# Side-chain replacements in a nanobody against isoleucyl-tRNA synthetase

One valine stands out at this site on Mycobacterium isoleucyl-tRNA synthetase: it lies on a strand where both CDR2 and CDR3 of the starting nanobody reach it. All structures and binding effects here come from computational prediction, with nothing measured at the bench.

Target sequence: MAADPESTAALPDGAGLVVLDGTVTAELEAEGWAKDRIRELQELRKSTGLDVSDRIRVVMSVPAEREDWARTHRDLIAGEILATDFEFADLADGVAIGDGVRVSIEKT

Starting nanobody: QLQLVESGGGLVQAGGSMRLSCAASRNLSNLIVGWHRQAPGKQRELVAKIILSITNYADSVKGRFTISRDNTKNTVYLQMNSLKVEDTAVYYCAAKEFLEEDSYWGQGTQVTVSS

Predicted starting complex, target first:
């Protein structure tokens, strides 16, 4: 059963397992990163006094090493925080929310 | 370290207006900044707050009070209109970073509204 590269039994002993473990770890790290950002943004919504149903426009500044994770999970993050507009851009004066991420939010 | 100094308080007749200022030792633009008040024998309560472009007000002051910020002066204001005797309190400026639990507080400024 040499299905796909991420699950292959065709790789030599240890090499295939290392690749599978590394891939799973990276995907779990990216998902964990996105969930942390969602939690922080939901806390930011509460801190600004927004109603639970208020929609927002978001600009997010993400460190270069996190750009791939951010783009991968963009729609998940935007959906969970009710962002009707969500873009990535450099942001000198945004609110720091964690892991080097800055945001600016505006009620729509 | 952030230092906050309130000013602008004093005695005013009911129906009058007053503007409070909160001068900060550094830029406030990325902080949650609020005005709180404490009347004698009462718990301190949030009156108004501002973060980025979003403002919130206690129901008791909506339509009468306006919070605003001048980032070039590191100052947050509370414009108080249509003042009532019930607005008599010590007013405090507070600021915090979003991720921090504790706020920095000013010393307070007394507002007394006479009938």
């Amino acid at each position: 059963m040499a299905a796909d590269p991420e699950s292959t039994a065709a790789l030599p002993d240890g090499a295939g397992l290392v690749v599978l473990d590394g891939t799973v770890t990276a995907e779990l790290e990216a998902e964990g990163w996105a969930k942390d950002r969602i939690r922080e943004l939901q806390e930011l919504r509460k801190s600004t006094g927004l109603d639970v149903s208020d929609r927002i426009r978001v600009v997010m500044s993400v460190p270069a090493e996190r750009e791939d994770w951010a783009r991968t999970h963009r729609d998940l993050i935007a959906g969970e925080i009710l962002a009707t507009d969500f873009e990535f851009a450099d942001l000198a004066d945004g609110v720091a929310i964690g892991d080097g991420v800055r945001v600016s939010i505006e009620k729509t | 370290q952030l230092q906050l100094v309130e000013s602008g308080g004093g005695l005013v007749q009911a129906g009058g207006s007053m503007r409070l200022s909160c001068a900060a030792s550094r830029n406030l633009s990325n902080l949650i900044v609020g005005w709180h008040r404490q009347a004698p024998g009462k718990q301190r309560e949030l009156v108004a707050k501002i973060i980025l472009s979003i403002t919130n007000y206690a129901d008791s002051v909506k339509g009468r009070f306006t919070i605003s910020r001048d980032n070039t002066k590191n100052t947050v204001y509370l414009q108080m209109n249509s003042l009532k005797v019930e607005d008599t309190a010590v007013y405090y400026c507070a600021a915090k970073e979003f991720l921090e639990e504790d706020s920095y507080w000013g010393q307070g400024t007394q507002v007394t509204v006479s009938s």

Numbering runs sequentially along each chain, with no antibody scheme. The valine is target V95, and the site also includes a helix bearing L44 and T48 and another strand bearing I105. Each mutant is compared with the reference, the best design so far.

## N30T + I51L

N30T + I51L scores above the start and becomes the reference. In CDR1, threonine keeps the contact with target D93 and adds G94 and V95. In CDR2, leucine stays against target T48 but trades V95 for L44. Better nonpolar packing is plausible, though neither replacement can be credited alone.

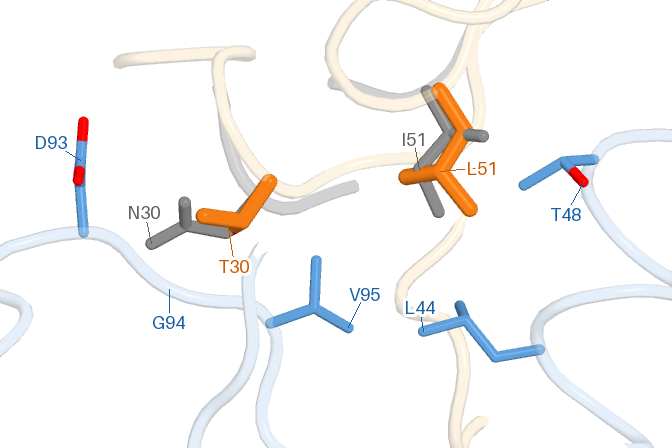
N30T + I51L near target L44, T48 and D93 to V95, with old side chains gray, new ones orange and target residues blue. Throughout, dashed lines are the polar contacts of just the one model drawn; the text follows the consensus of the predictions, so the two can differ.

## L51S + N56S

Predicted binding is sharply reduced by L51S + N56S. In the reference, binder L51 rests on target L44 and T48, while binder N56 hydrogen-bonds to the target G49 backbone. The mutant cannot be placed reliably, so lost hydrophobic packing is only a possible cause.

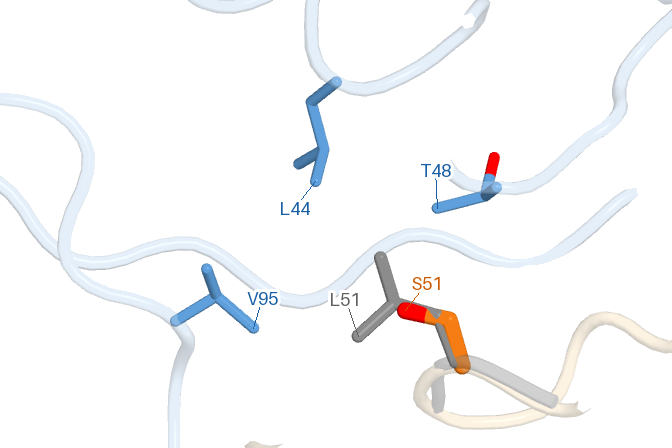
L51S with target L44, T48 and V95.

## S53G

S53G is expected to hurt. This CDR2 serine only grazes target I105 and E106, and glycine holds no lasting contact. Elsewhere, binder L51 gains target S47 and binder L99 loses target A96. Glycine may loosen the loop.

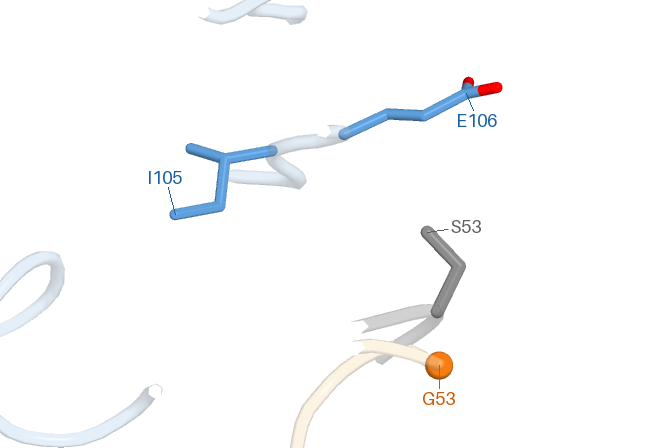
S53G beside target I105 and E106.

## L51M

L51M leaves predicted binding essentially unchanged, and leucine stays. Methionine keeps target L44 and T48 and adds V95, but CDR3 loses its contacts with target A96 and I97. The gain and losses may cancel.

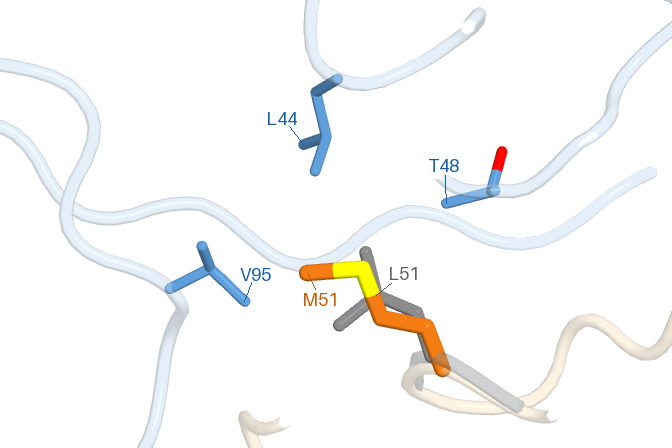
L51M near target L44, T48 and V95.

## N56S

N56S alone scores far above the reference and is carried forward. This CDR2 position gives up its hydrogen bond to target G49, leaving serine just brushing T48 and G49. The contacts do not explain the gain, although a shorter side chain might let the loop settle more comfortably. The result points to L51S as the likely problem in the earlier pair.

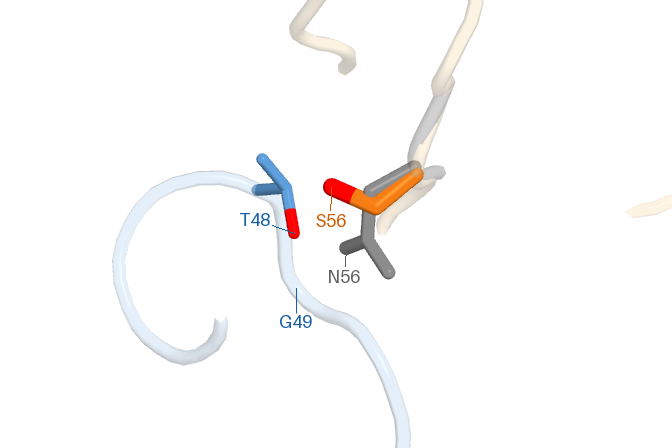
N56S beside target T48 and G49.

## S53I

S53I is predicted to bind much worse. Serine's light touch on target I105 and E106 gives way to a complex with no dependable arrangement. A bulky, branched side chain may not fit this part of the loop.

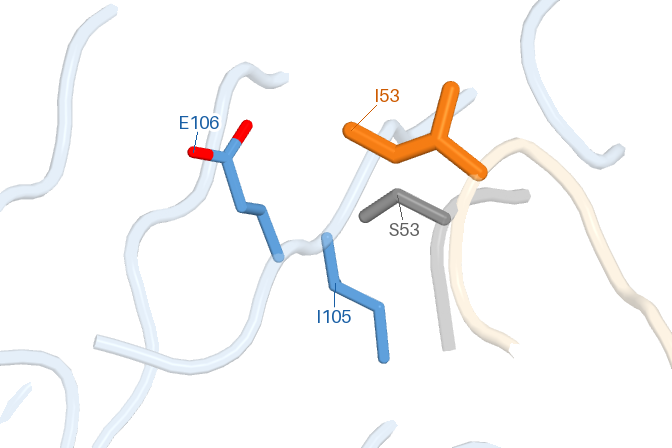
S53I with target I105 and E106.

## L99T

L99T scores below the reference. The CDR3 leucine covers target A96 and I97, whereas threonine reaches only I97. A shorter, more polar residue seems a poorer match for this nonpolar stretch of strand.

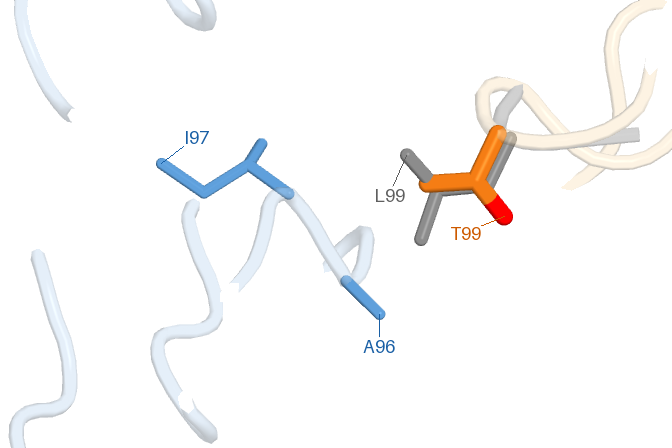
L99T near target A96 and I97.

## I32L + S53G

I32L + S53G is expected to hurt badly. Either residue at CDR1 position 32 only skims target S47, and glycine again drops serine's faint contacts. Binder L51 gains target L44, but binder L52, I54 and L99 lose target I105, E106 and A96, respectively. Weaker strand packing could be responsible, and the replacements' shares are unclear.

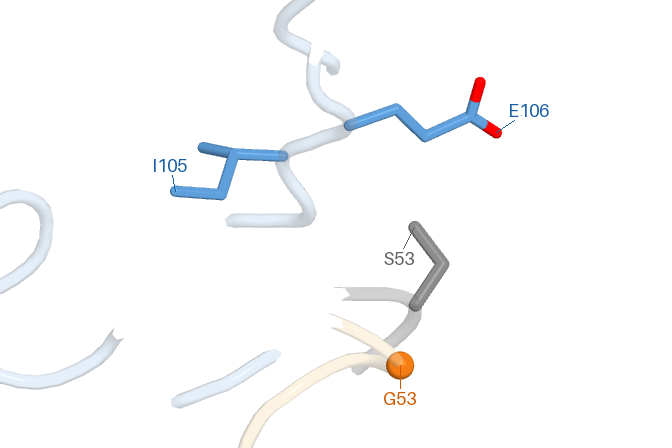
S53G, from this pair, with target I105 and E106.

## S29K + L52I

With S29K + L52I, predicted binding is reduced. The CDR1 lysine turns a marginal contact with target D93 into a salt bridge. In CDR2, isoleucine keeps target V95 and S104 but loses I105. That lost packing may outweigh the charge pair, though neither replacement is tested alone.

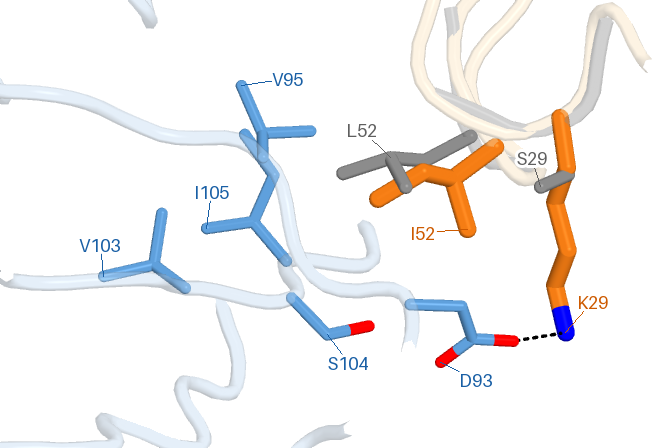
S29K + L52I with target D93, V95 and V103 to I105.

## L51V + I54W

L51V + I54W falls far below the reference. Beforehand, binder L51 meets target T48, and binder I54 lies against target T48, L50, I105 and E106. Afterwards, there is no trustworthy placement to inspect. Shortening one CDR2 side chain while greatly enlarging another may spoil the fit, even though both remain hydrophobic.

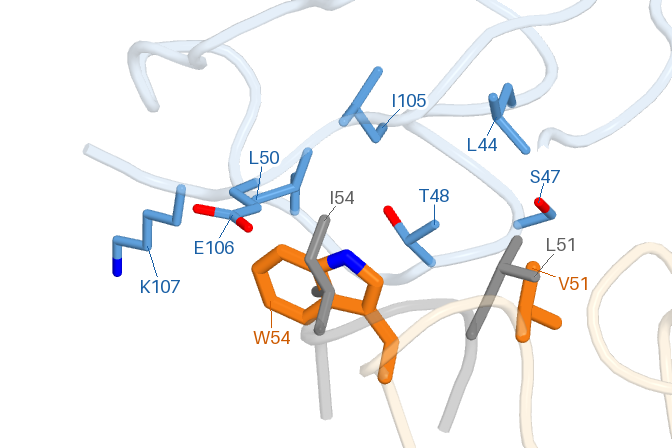
L51V + I54W near target L44, T48, L50, I105 and E106.

## S53M

S53M is predicted to bind worse. Despite its length, methionine finds no stable partner where serine lightly met target I105 and E106. With glycine and isoleucine also disfavored, serine probably matters more for loop shape than for direct contact.

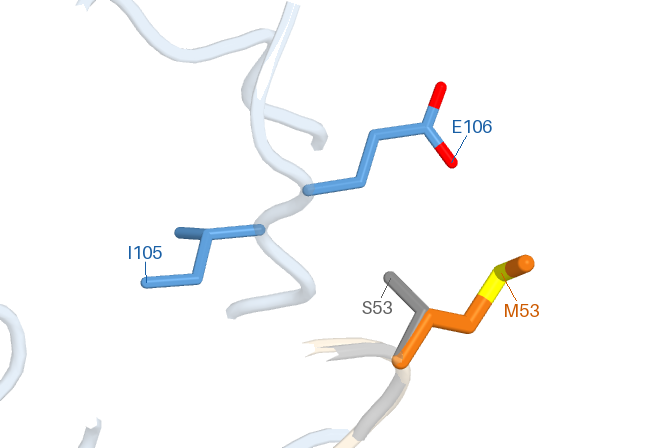
S53M beside target I105 and E106.

## T30N + S53G

T30N + S53G greatly reduces predicted binding. Asparagine retains target V95 but loses D93 and G94, while glycine again makes no persistent contact. Binder I54 and L99 also let go of target E106 and A96. Because S53G is unfavorable by itself, this does not isolate the value of threonine.

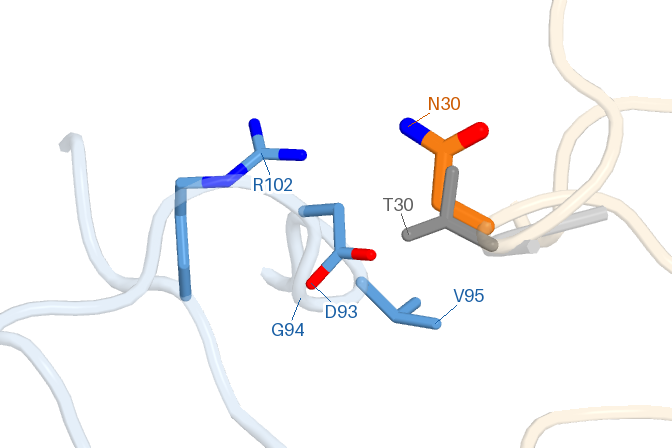
T30N with target D93, G94, V95 and R102.

## L52W

L52W is expected to help, and it joins the reference. Tryptophan preserves leucine's contacts with target V95, S104 and I105 and extends to L44 and V103. Its broad ring appears to bridge nonpolar surfaces on the helix and strands. Nearby, binder L51 picks up target V95, while binder I54 loses target E106.

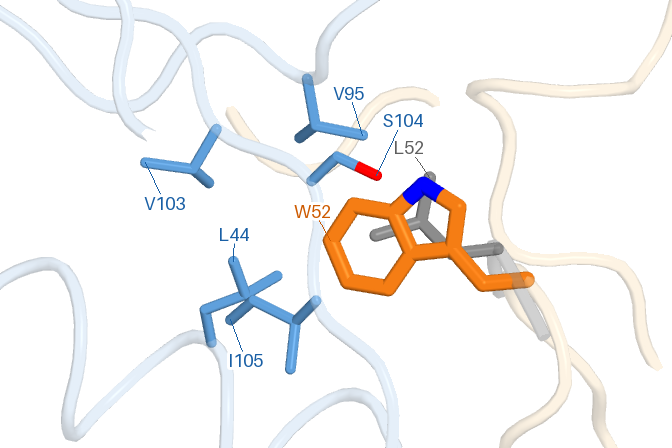
L52W among target L44, V95 and V103 to I105.

## N27Q + F98Y

N27Q + F98Y scores below the reference. CDR1 position 27 has no consistent target contact either way. In CDR3, tyrosine adds a hydrogen bond to the target L44 backbone but loses phenylalanine's contacts with E43 and I97. Packing of binder K49 on target T48 and binder L99 on target A96 also disappears. Accommodating the hydroxyl may shift the ring, though N27Q could contribute.

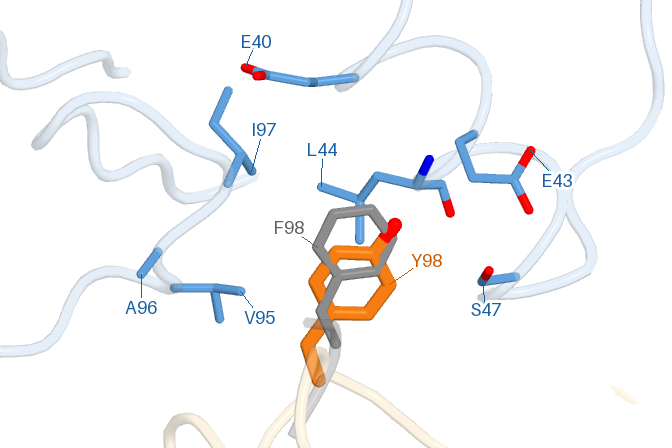
F98Y near target E43, L44, S47, V95 and I97.

## L51R

L51R is predicted to bind far worse. Leucine sits against target T48 and V95, whereas the arginine mutant yields no reliable complex. A long, charged side chain is probably costly to bury on this largely nonpolar patch.

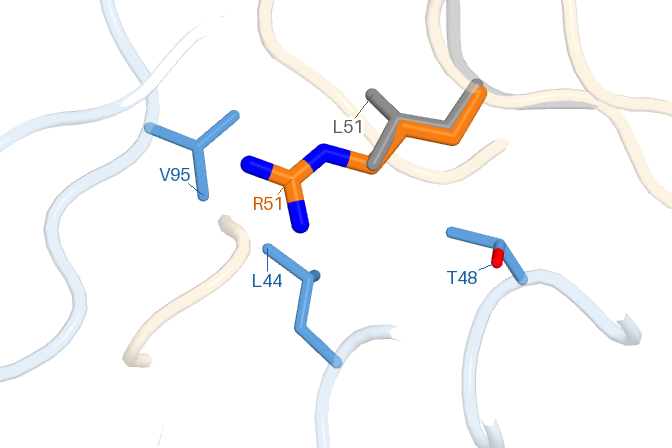
L51R laid onto the earlier design's pose, with target L44, T48 and V95.

## W52V

Predicted binding drops steeply with W52V. Tryptophan's wide footprint shrinks to a glancing contact with target I105, and binder L51 loses target V95. Valine seems too short to span the gap.

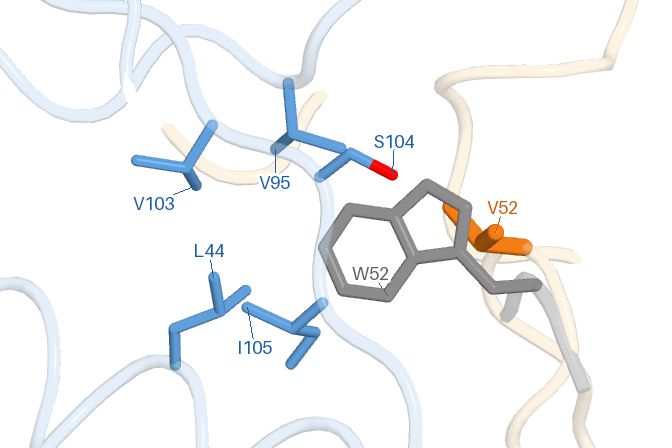
W52V with target L44, V95 and V103 to I105.

## N30T + I51L + L52W + N56S

The best design overall combines these four replacements. It scores far above the start, and its interface is predicted with confidence.

Final nanobody: QLQLVESGGGLVQAGGSMRLSCAASRNLSTLIVGWHRQAPGKQRELVAKILWSITSYADSVKGRFTISRDNTKNTVYLQMNSLKVEDTAVYYCAAKEFLEEDSYWGQGTQVTVSS

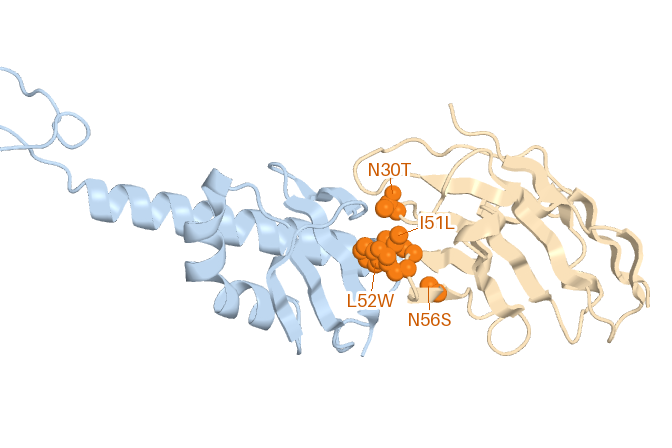
The whole final complex, with the target pale blue, the binder pale orange and side chains that differ from the start as orange spheres.

## What this target wants from a binder

The predictions favor hydrophobic coverage of target V95 and the neighboring helix and strands. In CDR2, that means tryptophan at 52 to span target L44, V95 and V103 to I105, leucine or methionine at 51, and isoleucine at 54 against target T48, L50 and I105. In CDR3, binder F98 lies across helix and strand, and binder L99 covers target A96 and I97.

Among the binder's polar positions, the favored design keeps K49 hydrogen-bonded to the target S47 backbone, T30 against target D93 and V95, and small serines at 53 and 56.

The models argue against arginine and probably serine at binder position 51, valine at 52, glycine or bulky residues at 53, and threonine at 99. They also caution against trading packing for an extra hydrogen bond or salt bridge, since the paired mutants that make that exchange are predicted to bind worse.